Q: The target is dihydroneopterin aldolase from Azospirillaceae: MNDQNLRILIKQVAVDLPLGVPPAATPCLFSLTLETDITGPFLGDTDDLHITIDYSRIVRHILQVLPGQGPFADAATVAEAVLVYVTAFDERITGQHLWMQAGHLELERNWRRGT

The starting nanobody, numbered sequentially, is: QVQLQESGGGLVMTGGSLRLSCAVSGRISSDSPMAWFRQAPGKEREFVSGMQGGGMIEYSADSVKDRFTISRDKTKNTVYLQMNSLKPEDTAVYYCAAAARPTDRLLVYPREYDYWGQGTQVTVSS

Here is the predicted structure of the unmutated complex.
Amino acid sequence: MNDQNLRILIKQVAVDLPLGVPPAATPCLFSLTLETDITGPFLGDTDDLHITIDYSRIVRHILQVLPGQGPFADAATVAEAVLVYVTAFDERITGQHLWMQAGHLELERNWRRGT
Amino acid sequence: QVQLQESGGGLVMTGGSLRLSCAVSGRISSDSPMAWFRQAPGKEREFVSGMQGGGMIEYSADSVKDRFTISRDKTKNTVYLQMNSLKPEDTAVYYCAAAARPTDRLLVYPREYDYWGQGTQVTVSS
């Protein structure tokens, strides 16, 4: 009865992205909250990668891959690209909250695996 | 060489708040995983909340996710656990733990941590 789902927060990932028309390098900041169905007593099993999420790949995607997918017309287009990537990243992610800042603009997006 | 000392525990009423502190002495990488665990009477030590990547990554058990917040003050070499909306079920000895080396894995098992504090008692009364 001590099984608990794991919630993961990835905070303040900063990257310049080519945004707008015409495109300009724009400082962007991302925070992600991942709800997961990863469960267990967190007491016994060790060193098994399929127990956790490889968050470093998500961070590297935002830092190293996302800029090359530009230029982006606006912040909403960037947010959609991140949501699509994270949604497909691991089936154990059951919900996602994205907070994003692009220049002075803030936006949020929520996703939850369908019922 | 690395020593952890918890403080801030005590008796609190249901619905109350406490902030636990973990003072770190000695040298440990700012990127090394740090976490809070707890052990209630008659139960095994369980994961509560952790941080990695110099504070970029925080993760927590579902039972505490909207009530407890882990944080770090790098200038004071101190890790905190802010506990809000406390329930009798949160009654336990709370332990601070640290791993010696950075990792890309989320460390949620007690044996994955190299350094441990003595623990601080939190008691939540009705």

A: All structures and binding outcomes here are computed, not measured.

Q: True or false: G55Y/E58G/Y109F and the starting design are predicted to bind about equally?

A: False; the mutant is predicted to bind far worse, with no reliable pose. In the starting design, CDR2's Glu58 pairs its backbone with target Leu9 and forms a salt bridge with target Lys11, which binder Gly55 grazes. CDR3's Tyr109 rests on target Phe42 and Thr46. Glycine gives up the salt bridge and favors strands poorly, a plausible cause, though not an isolated one.

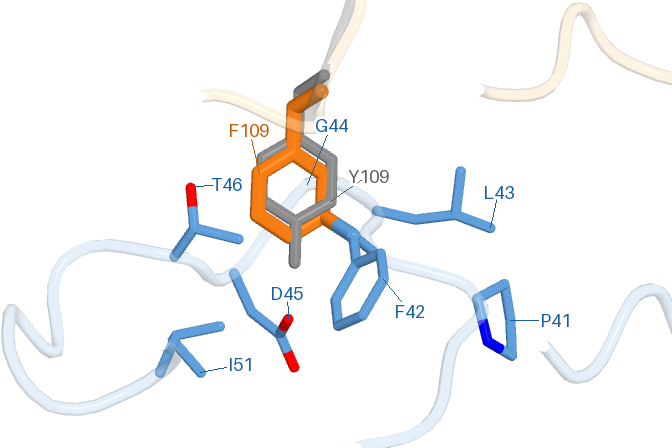
Y109F near target Phe42 and Thr46, with the old side chain gray, the new one orange and target residues blue. Each close-up shows one of several predicted models, with close polar atoms joined by dashes; a bond that most other predictions lack is treated as absent in the text.

Q: Does I57V/Y59D/L106A weaken the predicted interaction?

A: Yes, greatly, and no dependable pose emerges. Binder Ile57 normally packs against target Ile10 and Tyr55, binder Tyr59 against Leu6 and Ile8, and binder Leu106 against Ile8, Thr52 and Tyr55. Shrinking side chains and adding a charge probably spoils this largely hydrophobic patch.

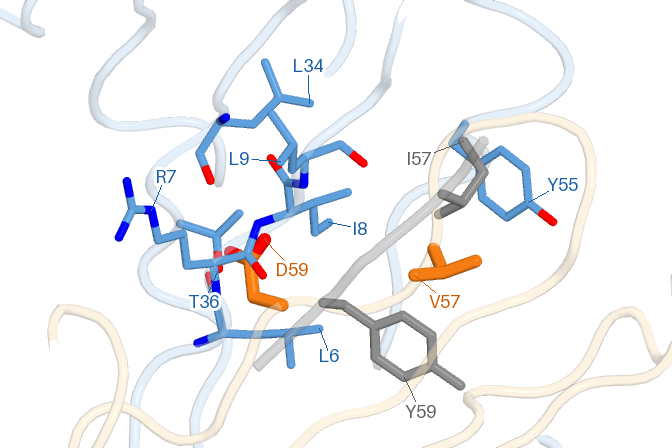
Y59D and I57V laid onto the earlier pose, near target Leu6, Ile8 and Tyr55.

Q: Rate G53R/R105N/L107A: is it predicted to help, hurt or be neutral?

A: It helps, and becomes the best design so far. Where binder Gly53 made no lasting contact, arginine reaches target Tyr55, packing and hydrogen bonding there. Binder position 105 shifts from brushing target Leu49 to brushing Thr52 through Tyr55, while position 107 stays out of contact. The added hold on the tyrosine may contribute.

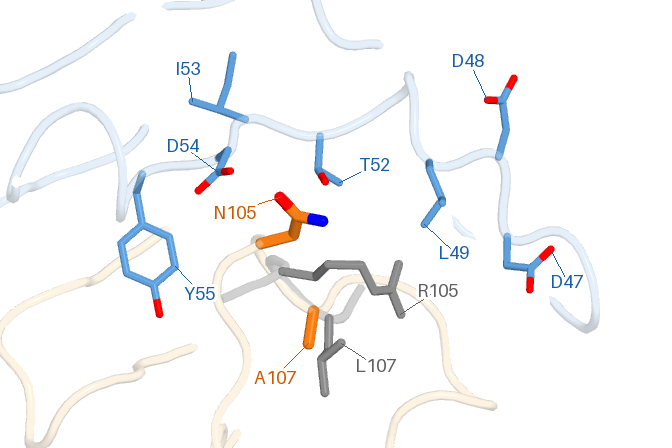
R105N and L107A beside target Leu49 and Thr52 through Tyr55.

Q: Is it correct that Y59V/P102G/Y109S outperforms the best design so far in predicted binding?

A: Correct, and these mutations are carried forward too. Binder Tyr59 by now touches only target Ile8, whereas valine, a good strand former, packs on both Leu6 and Ile8. Binder Ser109 gives up target Phe42 and Thr46 and skims Asp47 through Leu49, so the aromatic contact seems dispensable. Position 102 touches nothing steadily either way, and binder Arg53 loses its hydrogen bond to target Tyr55.

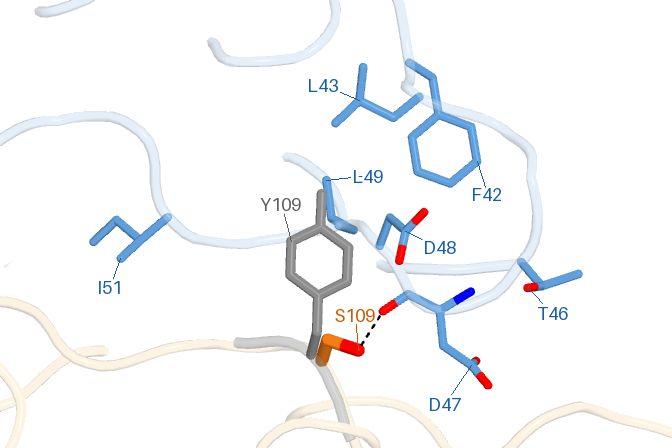
Y109S with target Phe42, Thr46 and Asp47 through Leu49.

Q: Should I prioritize D104Q/R111S/E112H when choosing binders to make?

A: There is no particular reason to; predicted binding is about unchanged, so the mutations are not kept. The binder loses Asp104's backbone hydrogen bond to target Ser56 and Arg111's salt bridge to target Asp48, while its new His112 packs on target His50. These CDR3 changes may offset one another, or each may matter little.

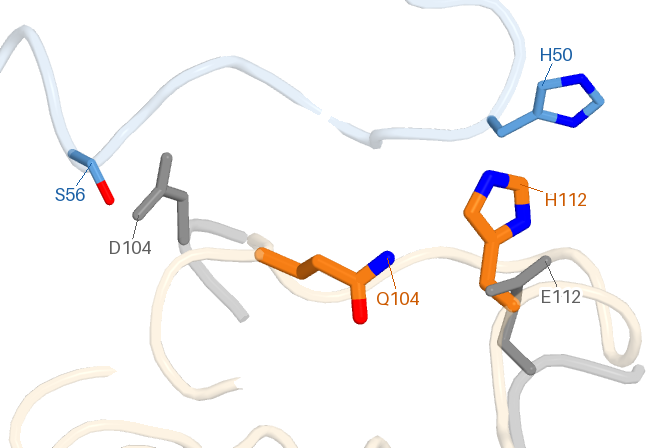
D104Q and E112H with target Ser56 and His50.

Q: Is N105T/L106D/A107E deleterious to predicted binding?

A: Yes, deleterious. Binder Asn105 has settled into hydrogen bonds with target Asp54 and Ser56, and binder Leu106 lies against target Tyr55, at the start of a helix. Their replacements only graze target Thr52. Binder Glu107 gains a hydrogen bond to that threonine, apparently too little compensation.

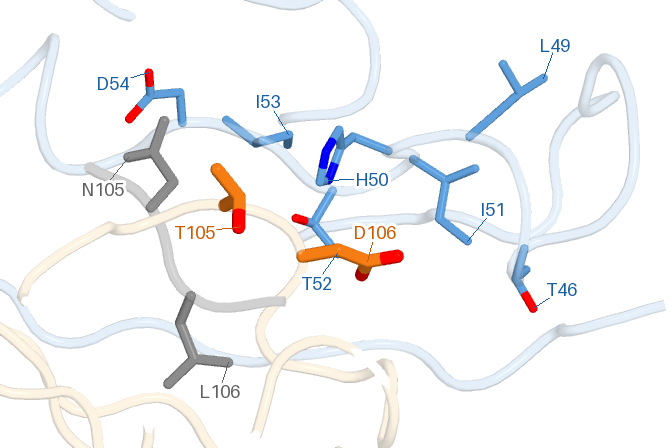
N105T and L106D near target Thr52, Ile53 and Asp54.

Q: True or false: N105V/L106R/V108I and the best design so far are predicted to bind about equally?

A: False; the mutant is predicted to bind worse. Binder Val105 makes a backbone hydrogen bond to target Tyr55 but lacks asparagine's polar side chain, and binder Arg106 leaves Tyr55 for Leu49. Binder Ile108 keeps valine's contact with target Leu6 and adds Ile51 and Thr52, yet this packing does not seem to replace the lost hydrogen bonds.

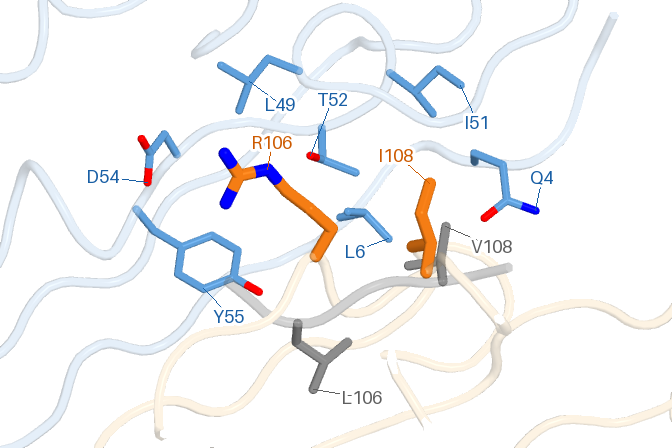
V108I and L106R among target Leu6, Leu49, Ile51, Thr52 and Tyr55.

Q: Does G55A/I57K/N105D weaken the predicted interaction?

A: Yes, severely, leaving no trustworthy pose. Lysine puts a charge where binder Ile57 met target Ile10 and Tyr55, and binder Asp105 would face the like charge of target Asp54. Either could be responsible, and the effect of alanine at binder position 55, beside target Lys11, cannot be separated.

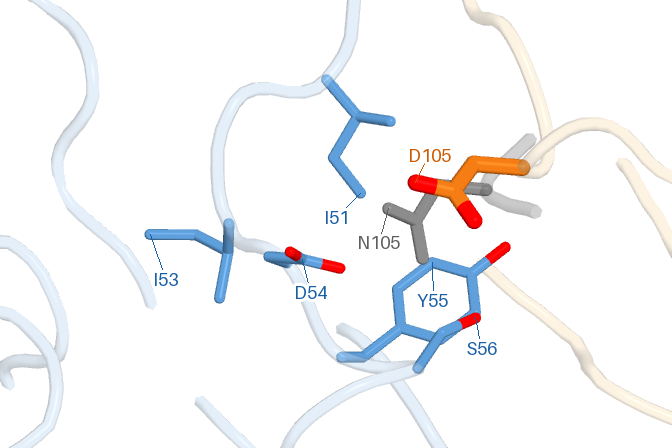
N105D laid onto the earlier pose, near target Asp54, Tyr55 and Ser56.

Q: How does G55E/L106M/S109N rate in the predictions: helps, hurts or neutral?

A: It hurts. Binder Glu55 gains a backbone hydrogen bond to target Lys11, and binder Asn109 one to the backbone of target Phe42. However, binder Met106 abandons target Tyr55 for Leu6, Ile8, Ile38 and Thr52, and binder Val59 loses Leu6. The flexible methionine may be disturbing a better arrangement.

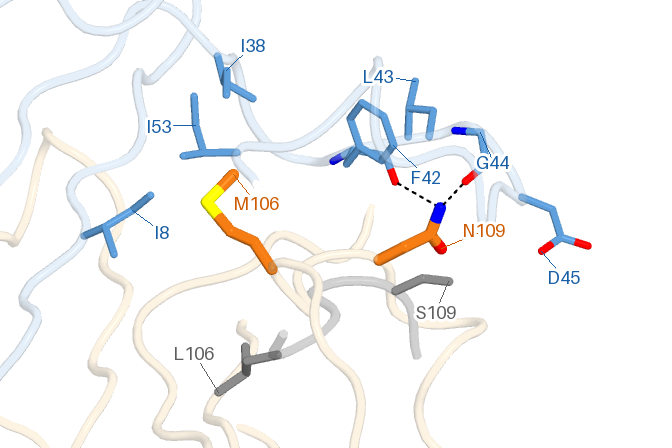
L106M and S109N with target Ile8, Ile38 and Phe42.

Q: Is it correct that V59D/L106F/V108Y outperforms the best design so far in predicted binding?

A: Incorrect; it underperforms badly and has no credible pose. Aspartate again places a charge at binder position 59, against target Leu6 and Ile8. The rings at binder positions 106 and 108 may also crowd the places leucine and valine occupied on target Tyr55 and Leu6.

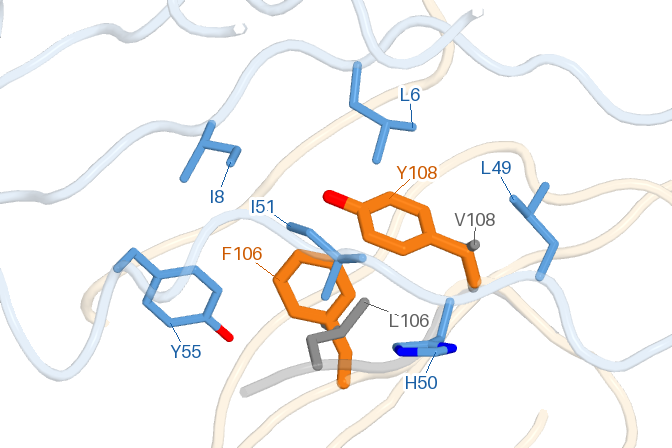
V108Y and L106F laid onto the earlier pose, near target Leu6, Ile8 and Tyr55.

Q: Should I prioritize V59E/L106F/S109Q?

A: No; predicted binding falls sharply, and the pose is uncertain. Glutamate at binder position 59 probably suits target Leu6 and Ile8 no better than aspartate, since burying a charge is costly. Binder Phe106 is present again, though, and Gln109 replaces a serine that only skimmed target Asp47 through Leu49, so the cause is not isolated.

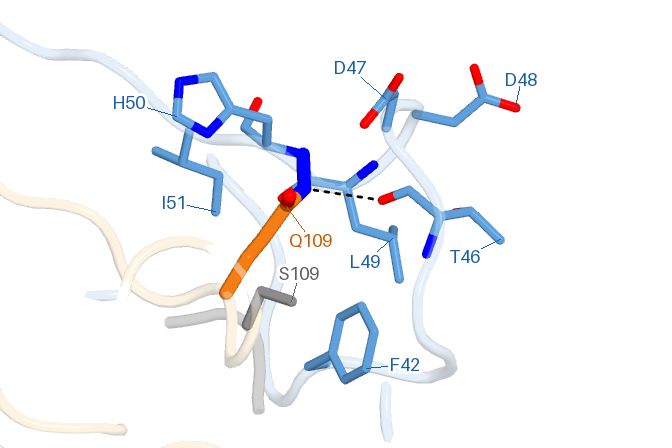
S109Q near target Asp47, Asp48 and Leu49.

Q: Is M56L/V59Y/R111P deleterious to predicted binding?

A: Yes. Binder Leu56 keeps the backbone pairing with target Lys11 but not methionine's packing. Binder Tyr59 again misses target Leu6, and binder Pro111 forfeits the salt bridge to target Asp48. Binder Ile57 also slips off target Ile10 and Tyr55, suggesting that CDR2 sits less well.

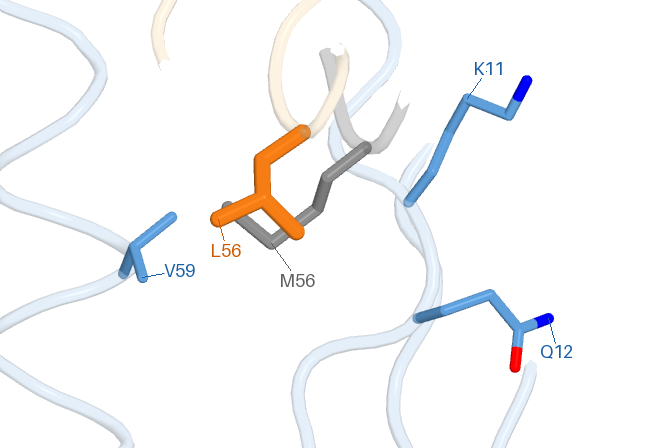
M56L near target Lys11, Gln12 and Val59.

Q: True or false: D104I/L106F/S109Y and the best design so far are predicted to bind about equally?

A: False; the mutant is predicted to bind worse. Binder Ile104 loses the backbone hydrogen bond to target Ser56, binder Phe106 trades target Tyr55 for Ile51, and binder Tyr109 merely brushes target His50. CDR3 appears to lose its hold on the helix. Since Phe106 allows a pose here, the acids at binder position 59 look more suspect in the earlier collapses.

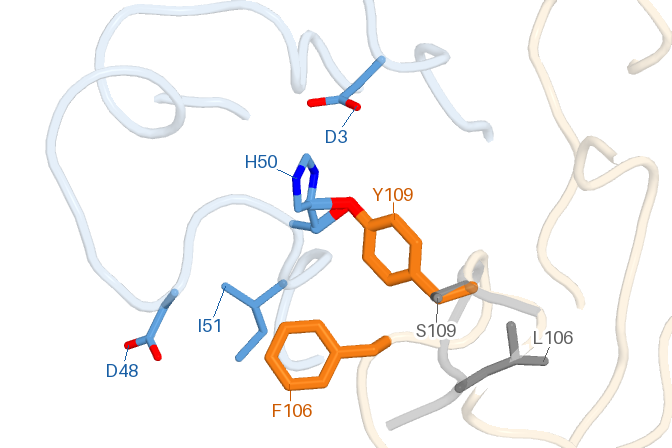
L106F and S109Y near target His50 and Ile51, with the old binder laid onto the new pose.

Q: Does V59Y/A107L/S109Y weaken the predicted interaction?

A: Yes, it does. All three restore starting residues. Binder Tyr59 reaches target Ile8 but not Leu6, binder Leu107 finds no steady partner, and binder Tyr109 returns to target Thr46. New framework contacts with target Leu43 and Gly44 do not make up the difference, which supports the smaller side chains as a group.

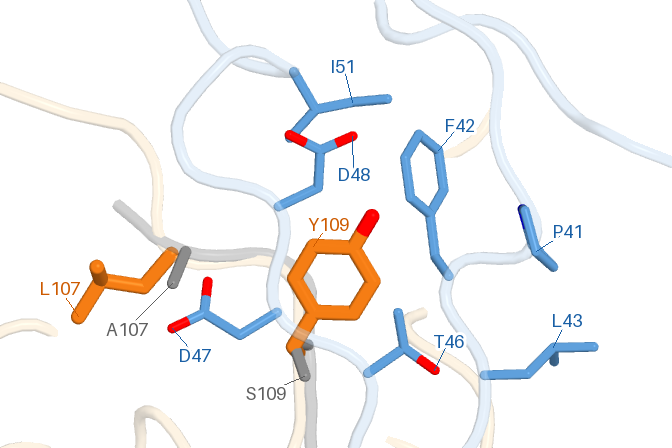
S109Y and A107L near target Phe42, Thr46 and Ile51.

Q: Rate Q52V/L106M/S109W: is it predicted to help, hurt or be neutral?

A: It hurts. Binder Val52 packs on target Tyr55 but cannot make glutamine's hydrogen bond to it. Binder Met106 keeps only the backbone bond to that tyrosine, binder Trp109 turns to target Asn2, and binder Val108 loses target Leu6. The looser hold on Tyr55 and Leu6 is a likely explanation.

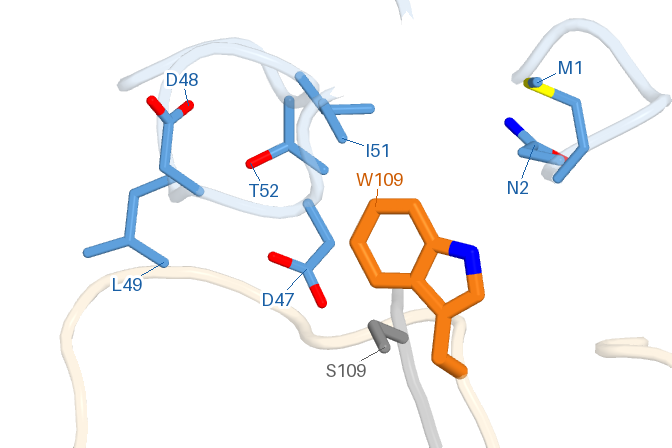
S109W with target Met1, Asn2 and Asp47 through Leu49.

Q: Is it correct that E58F/V59G/L106M outperforms the best design so far in predicted binding?

A: Incorrect; it underperforms by a wide margin. Binder Phe58 keeps the backbone pairing with target Leu9 but cannot form the salt bridge with Lys11. Binder Gly59 has no side chain to cover target Leu6 and Ile8, and binder Met106 moves onto them from Tyr55. Binder Lys65 also loses its backbone bond to target Arg7, so the strand pairing probably loosens.

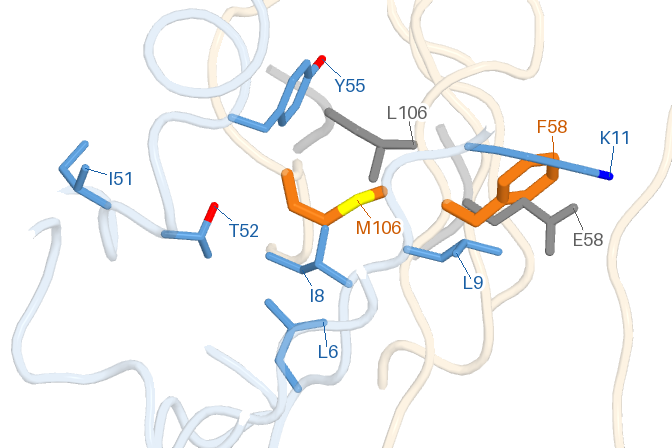
E58F and L106M with target Leu6, Ile8, Leu9, Lys11 and Tyr55.

Q: Should I prioritize G55D/R101T/E112H?

A: Yes; predicted binding rises, and the mutations are kept. Binder Asp55 makes a backbone hydrogen bond to target Lys11, which glycine only grazed, and binder His112 packs on target Leu49, where glutamate had no lasting contact. Position 101 stays out of contact. Removing Glu112 may also ease repulsion from the acidic target loop. Still, E112H appeared in a neutral mutant and Glu55 made the same bond in a weaker one, so no single mutation earns the credit.

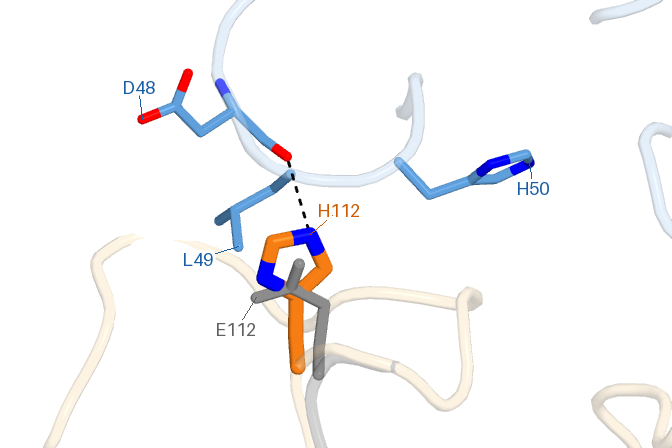
E112H beside target Asp48, Leu49 and His50.

Q: Which design is best overall?

A: That last mutant, predicted to bind far better than the start and with a confidently modelled interface. It carries G53R/G55D/Y59V/R101T/P102G/R105N/L107A/Y109S/E112H.

Its sequence is: QVQLQESGGGLVMTGGSLRLSCAVSGRISSDSPMAWFRQAPGKEREFVSGMQRGDMIEVSADSVKDRFTISRDKTKNTVYLQMNSLKPEDTAVYYCAAAATGTDNLAVSPRHYDYWGQGTQVTVSS

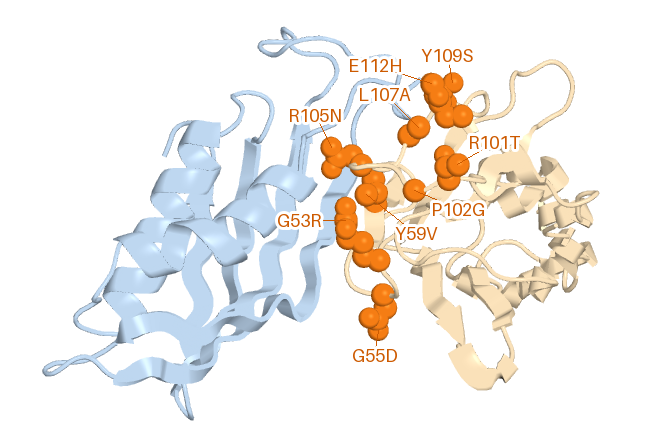
The final complex, with the target pale blue, the binder pale orange and side chains that differ from the start as orange spheres.

Q: What does this target want from a binder?

A: The predictions favor backbone pairing along target Asn5 through Lys11, supplied by binder Met56, Glu58, Ser60 and Asp62. They favor an acid at binder position 58, between target Arg7 and Lys11, flanked by branched hydrophobic residues: Ile57 for target Ile10 and Tyr55, and Val59 for target Leu6 and Ile8. Binder Phe47 and Val108 also cover Leu6.

Around the start of the target's helix, Asp54 through Arg60, they favor hydrogen bonding from binder Gln52, Arg53, Asp104 and Asn105, with Asp104 also pairing with target Arg60. Leucine is preferred at binder position 106, since every mutant replacing it is predicted to bind worse. Small residues at binder positions 107 and 109, with Asp55 and His112, complete the best combination.

The things to avoid are charges at binder positions 57 and 59, glycine at 58 or 59, bulky rings at 106 and 109, and loss of Asn105. Because the mutations always come in groups, each of these preferences is an inference.